Researcher: A tryptophan sits on a strand of this site, among other hydrophobic side chains and many acidic ones. The target is a START-like domain-containing protein from Bacteroidota, and the binder is a nanobody, numbered sequentially rather than by an antibody scheme.

Target: MRRKIELEYIFSSSVKVLFSRLSTPAGLSEWFADDVFQKGNQFIFIWNGSEQPATLVELKSNAVVRFRWDDAEEEDEYFEFNIHVEPLTGDVALIITDFADEDEVNDTIELWNKQMDILHRNLGA

Starting nanobody: QWQLVESGGGLVQAGGSLRLSCTASGFKKRIPYMGWYRQTAGNEREWVAFINSRGKTNYADSVKGRFTISRDNAKNTVYLQMNSLKPEDTAVYYCATSRGKHRMDISWGQGTPVTVSS

Here is the predicted structure of the unmutated complex.
């Protein structure tokens, strides 16, 4: 059984800069994957030489980037970056949505924590 | 400690077939992704195929239609059926596993050589 995971990370960068890191092959290749290519709506993520294709299923400027792995185990699974700005503080929050088996939830959270640490360093935040 | 053990490599004539297998042992839980890479002398390892635990497959363009990946989840074993082999398929073939959907962490076997003679 797959569980939906939602994680929140706070950034001091601008929304535009963060969005560019989440929505473009060049941006994603700086923190998320070793390399990224795009063919239409398909993004090809490279880790250790292997290609892992995903389909961009939703894109809202400066707000939402949603991908579905083409080899996803369940057809309704996705991973998503969603940007919110806190009204009172102006903090930029990134909400990550992902799916994981019950026994992989902690590993998945650790993976995102490591990737977000890389993104924070990339953005100087 | 877990291990990946490949078998089935060898010498085969062009146009022939070969079946590779790889068994993962020492794992506490299911392995989400299993697959194969190959490497020729002087080159980086080239991805060949992956299969998830529900049987969904993904192949490199160079092998589509000729190679078939499959797995037996009860045995933690992945297979690569290689048909219509060409001399350019000559390589050391490595079993690979990945923990996550984002294939950041790859574990490798020791490799099994395949030679396709013309």

What does Lys101→Arg in the binder's CDR3 do?

Modeller: Every structure and outcome here is computed rather than measured. The modelled interface improves, and Arg101 is kept. The lysine pairs with target Asp98 and hydrogen-bonds to Gln52 and Phe99, but lies near the target's positive Arg2. Arginine still rests against target Trp69 and pairs with Asp71 instead. Its longer reach may suit that acidic loop.

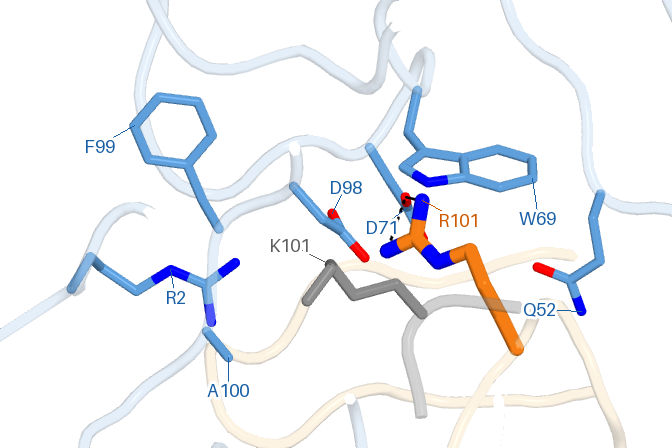
Lys101→Arg, with the old side chain gray, the new one orange, and target residues including Arg2, Trp69, Asp71 and Asp98 blue. Only one of the repeated predictions is pictured each time, with dashes for its possible hydrogen bonds; only those that persist from model to model count as bonds in the text.

Researcher: And Lys29→Tyr, in CDR1?

Modeller: Predicted binding is much weaker, so Lys29 stays. The lysine forms a salt bridge with target Asp107 and a hydrogen bond to the Asp103 backbone, whereas tyrosine finds no lasting partner. Binder Arg30 also loses its salt bridges. A neutral ring seems a poor substitute beside this acidic helix.

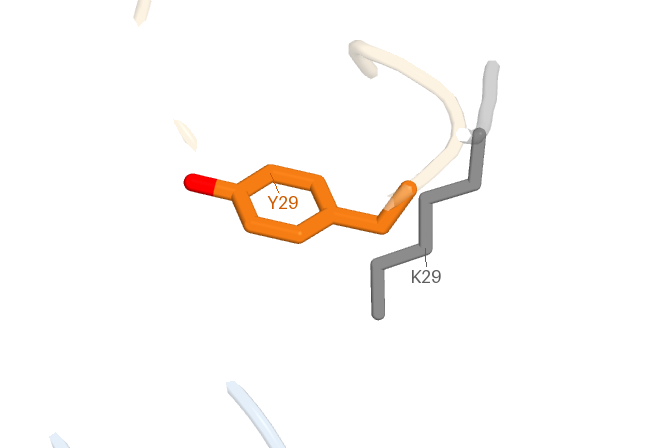
Lys29→Tyr, with the old binder overlaid on the new pose and no target residue near enough to draw.

Researcher: What about Lys29→Ser?

Modeller: It scores far below the best design so far and is dropped. The variant cannot be placed reliably on the target, so its contacts are unknown. Serine presumably lacks the reach and charge to engage target Asp103 and Asp107 as lysine does.

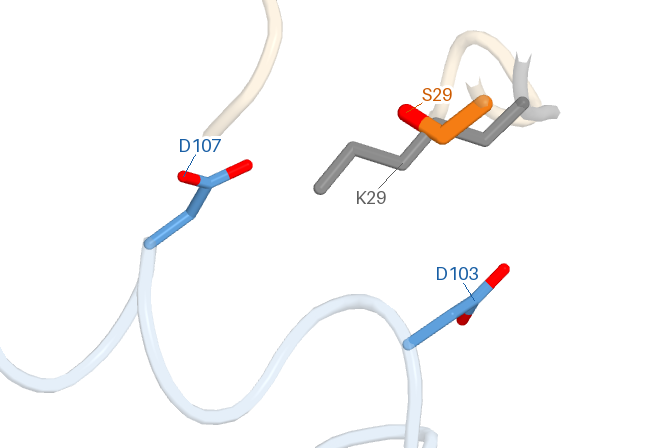
Lys29→Ser, overlaid on the earlier design's pose, beside target Asp103 and Asp107.

Researcher: How does Met104→Val in CDR3 fare?

Modeller: It is predicted to boost binding and is carried forward. Methionine only grazes target Trp47 and Asn48, while valine brushes those plus Leu111 and Gln115. Binder Tyr33 and Asn52 gain contacts with target Glu73, although binder Arg54 loses its salt bridge there. A compact side chain may let the loop settle better, but such light contacts leave that uncertain.

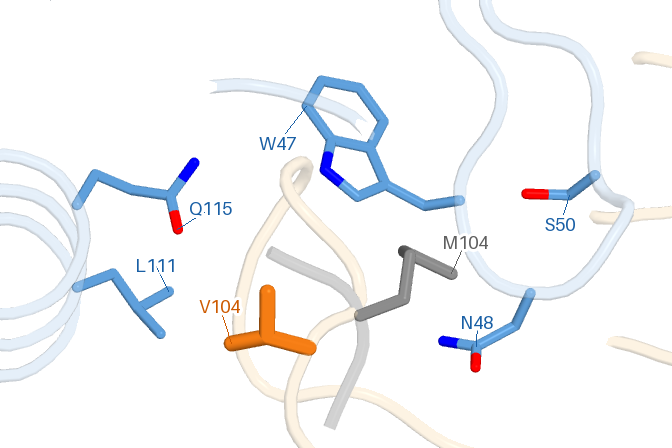
Met104→Val near target Trp47, Asn48, Leu111 and Gln115.

Researcher: What happens with Gly100→Thr, in the same loop?

Modeller: Predicted binding is stronger, and Thr100 joins the design. Glycine hardly reaches target Leu111, but threonine lies against both Leu111 and Asp107. Binder His102 now meets target Leu111 too, and binder Val104 gains packing with target Trp47 and a backbone hydrogen bond to Asn48. Threonine probably fills a gap beside the helix and steadies the loop.

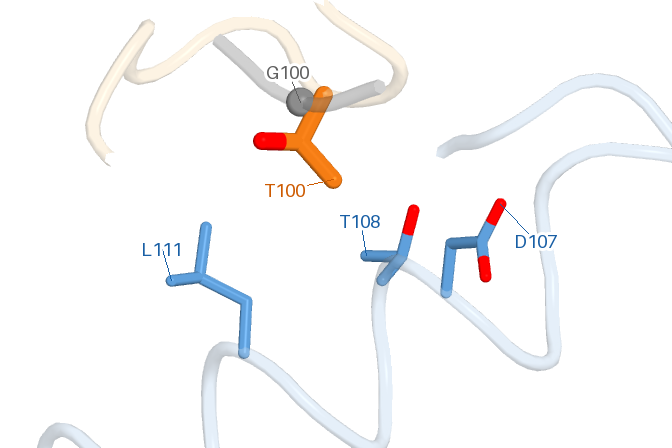
Gly100→Thr beside target Asp107, Thr108 and Leu111.

Researcher: And next door, Arg99→Gly?

Modeller: The modelled interface deteriorates sharply, so Arg99 remains. Arginine leans on target Asp107, while glycine, having no side chain, holds no contact. Binder Tyr33 and Asn52 also lose their respective hydrogen bonds to target Glu73 and Asp71, though Asn52 gains one to Glu73. Removing this support seems to disturb other loops.

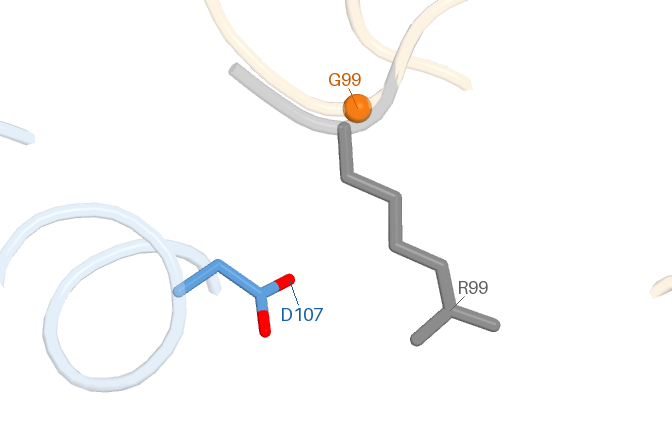
Arg99→Gly beside target Asp107.

Researcher: What does Asn58→Gln do in CDR2?

Modeller: It is predicted to diminish binding greatly and is discarded. Asparagine hydrogen-bonds to the backbone of target Glu51, whereas glutamine merely skims Glu51, Gln52, Pro53 and Asp71. Contacts around target Glu73 rearrange as well. Both side chains carry an amide, so the likely problem is length: a strand's backbone has little freedom to accommodate an extra methylene.

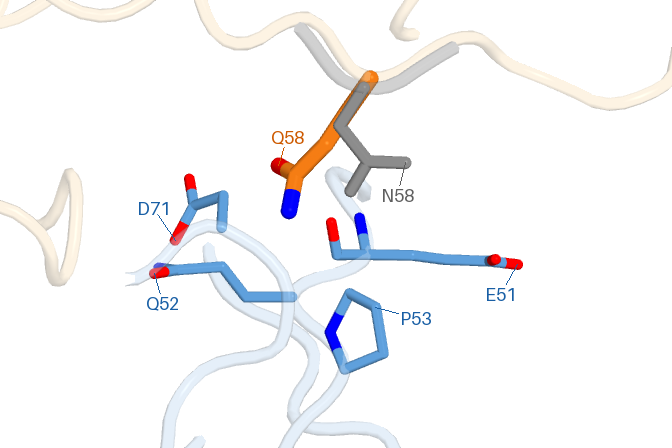
Asn58→Gln near target Glu51, Gln52, Pro53 and Asp71.

Researcher: What comes of the reversal Arg101→Lys, in CDR3?

Modeller: This round scores far below the best design so far, and Arg101 is retained. By now the arginine bridges target Asp71 and Glu73 and hydrogen-bonds to the Asp71 backbone. Lysine keeps the contacts with target Gln52 and Trp69, but loses those acidic partners and sits near Arg2. Arginine's broad guanidinium group can engage several acceptors at once, which plausibly explains both directions of this swap.

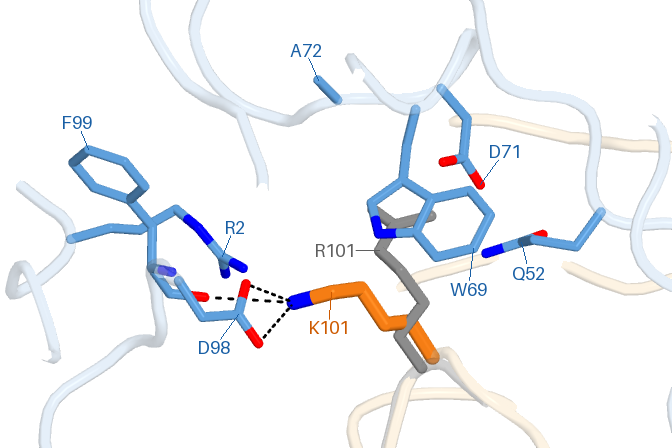
Arg101→Lys among target Arg2, Gln52, Trp69 and Asp71.

Researcher: How about Arg99→Tyr?

Modeller: Predicted binding is far weaker, and the mutation is left out. Tyrosine makes only glancing contact with target Asp107, where arginine fits closely. Binder Thr100 also comes away from Asp107, and binder Tyr33 and Asn52 lose contacts with target Glu73. The rigid ring may be unable to lie along the helix.

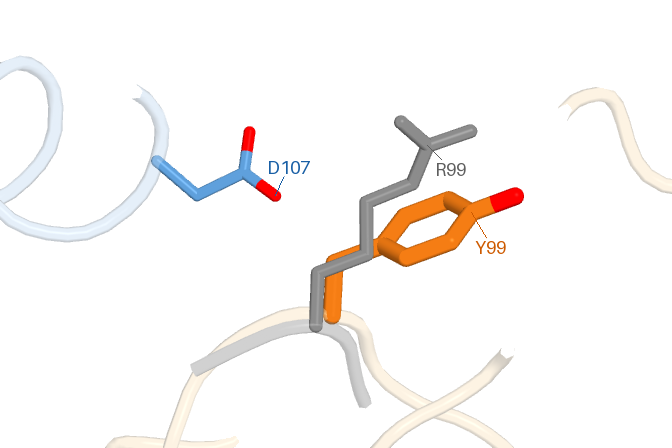
Arg99→Tyr next to target Asp107.

Researcher: And Arg99→His?

Modeller: The modelled interface deteriorates, so arginine stays. Histidine likewise trades close packing for a faint touch on target Asp107. Binder Thr100 loses its contact there, and binder Val104 loses its backbone hydrogen bond to target Asn48. Even a smaller ring appears to fit less well than a flexible chain.

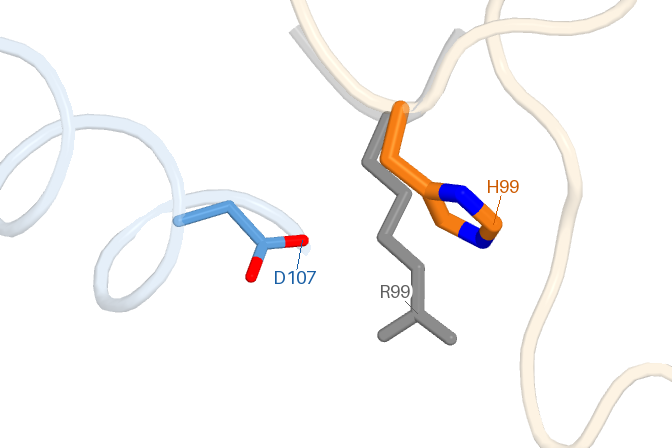
Arg99→His with target Asp107.

Researcher: What is the effect of Lys56→Arg in CDR2?

Modeller: It scores below the best design so far and is set aside. Both residues rest on target Asp71 and hydrogen-bond to the Ala72 backbone, so the contacts do not explain the difference.

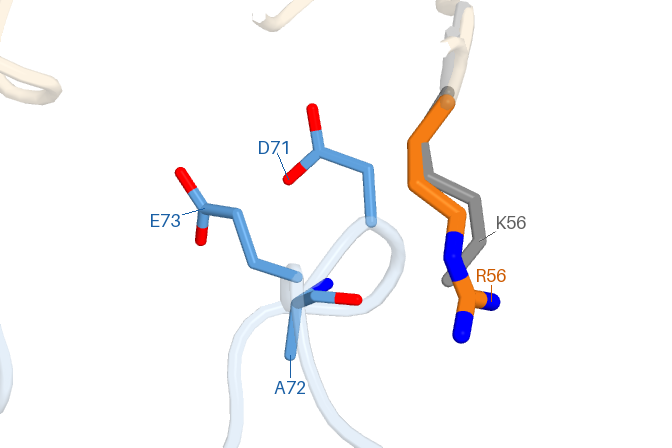
Lys56→Arg beside target Asp71, Ala72 and Glu73.

Researcher: And Lys56→Gly?

Modeller: That is predicted to diminish binding, leaving Lys56 in place. Glycine loses the hydrogen bond to target Ala72 and scarcely meets Asp71. Among other shifts, binder Val104 loses its bond to target Asn48. Lysine's reach to the acidic loop probably helps, though the arginine result suggests that length and charge alone are insufficient.

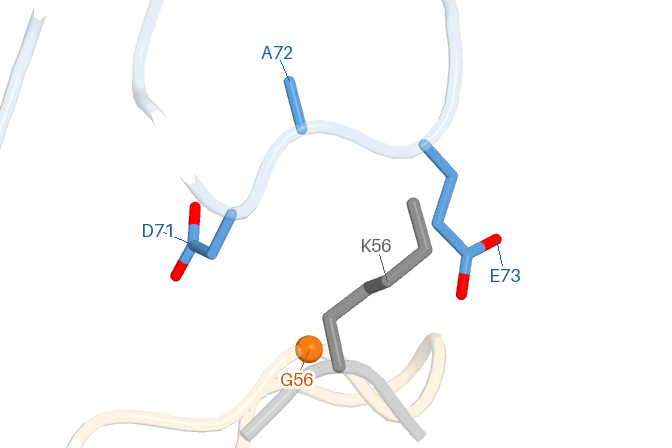
Lys56→Gly near target Asp71, Ala72 and Glu73.

Researcher: How does His102→Arg in CDR3 turn out?

Modeller: The modelled interface improves, and Arg102 is adopted. Histidine nestles against target Phe32, Trp47, Leu111 and Trp112. Arginine preserves that packing while adding a salt bridge to target Asp98 and hydrogen bonds to Gln115 and the Thr108 backbone. Binder Tyr33 also gains a hydrogen bond to target Glu104. This pocket seems to suit a long side chain that can line its hydrophobic walls and reach polar partners.

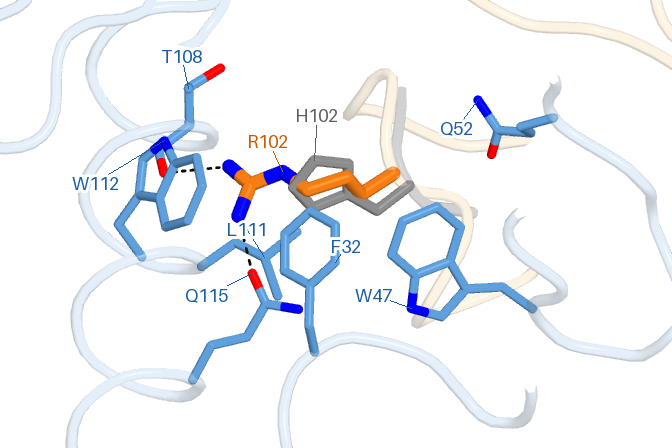
His102→Arg among target Phe32, Trp47, Thr108, Leu111, Trp112 and Gln115.

Researcher: What about Val104→Leu, further along that loop?

Modeller: Predicted binding is weaker, so Val104 is kept. Leucine still contacts target Trp47 and Leu111 and adds Gln115, but the backbone hydrogen bond to Asn48 disappears. Neighbouring binder Arg103 loses hydrogen bonds to target Glu51 and Gln52. The extra bulk may push the loop off that strand, consistent with valine also outscoring methionine.

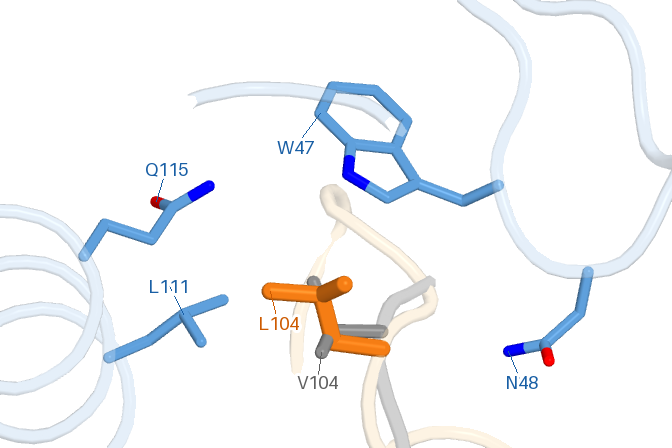
Val104→Leu beside target Trp47, Asn48, Leu111 and Gln115.

Researcher: And Arg99→Leu?

Modeller: Predicted binding is essentially unchanged, and the design keeps Arg99. At this stage arginine both presses against target Asp107 and forms a salt bridge with it, while leucine retains only the packing. Together with the glycine, tyrosine and histidine rounds, this suggests that a close fit matters more here than charge.

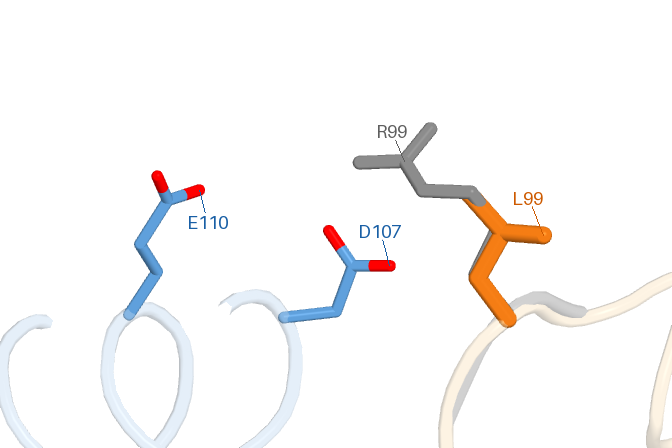
Arg99→Leu alongside target Asp107.

Researcher: Which design is best overall?

Modeller: The one combining Gly100→Thr, Lys101→Arg, His102→Arg and Met104→Val, all in CDR3. It scores far above the starting nanobody, and its interface is predicted with confidence.

Final nanobody: QWQLVESGGGLVQAGGSLRLSCTASGFKKRIPYMGWYRQTAGNEREWVAFINSRGKTNYADSVKGRFTISRDNAKNTVYLQMNSLKPEDTAVYYCATSRTRRRVDISWGQGTPVTVSS

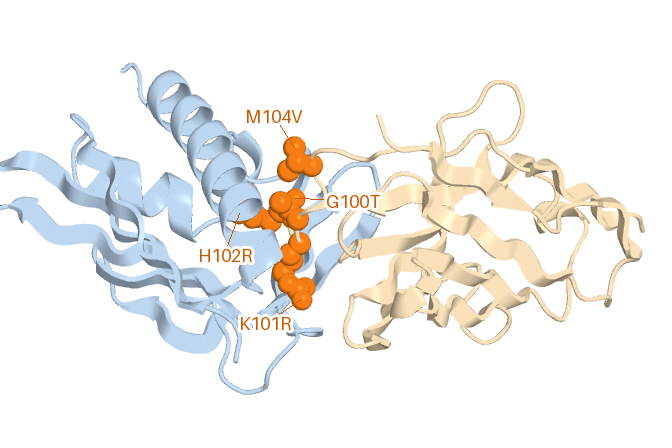
The whole final complex, with the target pale blue, the binder pale orange, and side chains that differ from the start as orange spheres.

Researcher: So what does this target want from a binder?

Modeller: The predictions favor a CDR3 that combines positive charge with close packing. Binder Arg101 engages target Asp71 and Glu73, while binder Arg102 occupies the pocket around target Trp47 and reaches Asp98. Small branched side chains suit the flanking positions, with threonine at 100 against the target's helix and valine at 104 beside its Trp47. Position 99 takes arginine or leucine, either resting on target Asp107.

Outside CDR3, they favor binder Asn58 for its bond to the target's Glu51 backbone and binder Lys56 against the acidic loop. Binder Lys29 is also preferred to its replacements, although it is not among the final contacts. The binder's Arg30, Tyr33, Asn52 and Arg54 meet further acidic residues, and its Tyr37, Trp47 and Arg103 line the target's stretch from Asn48 to Gln52, but no mutation tests them.

The predictions argue against glycine or aromatic rings at binder position 99, lysine at 101, leucine or methionine at 104, tyrosine or serine at 29, and glycine at 56. Even conservative swaps, such as glutamine at 58 or arginine at 56, are expected to weaken binding, so side-chain length and shape appear to matter alongside charge.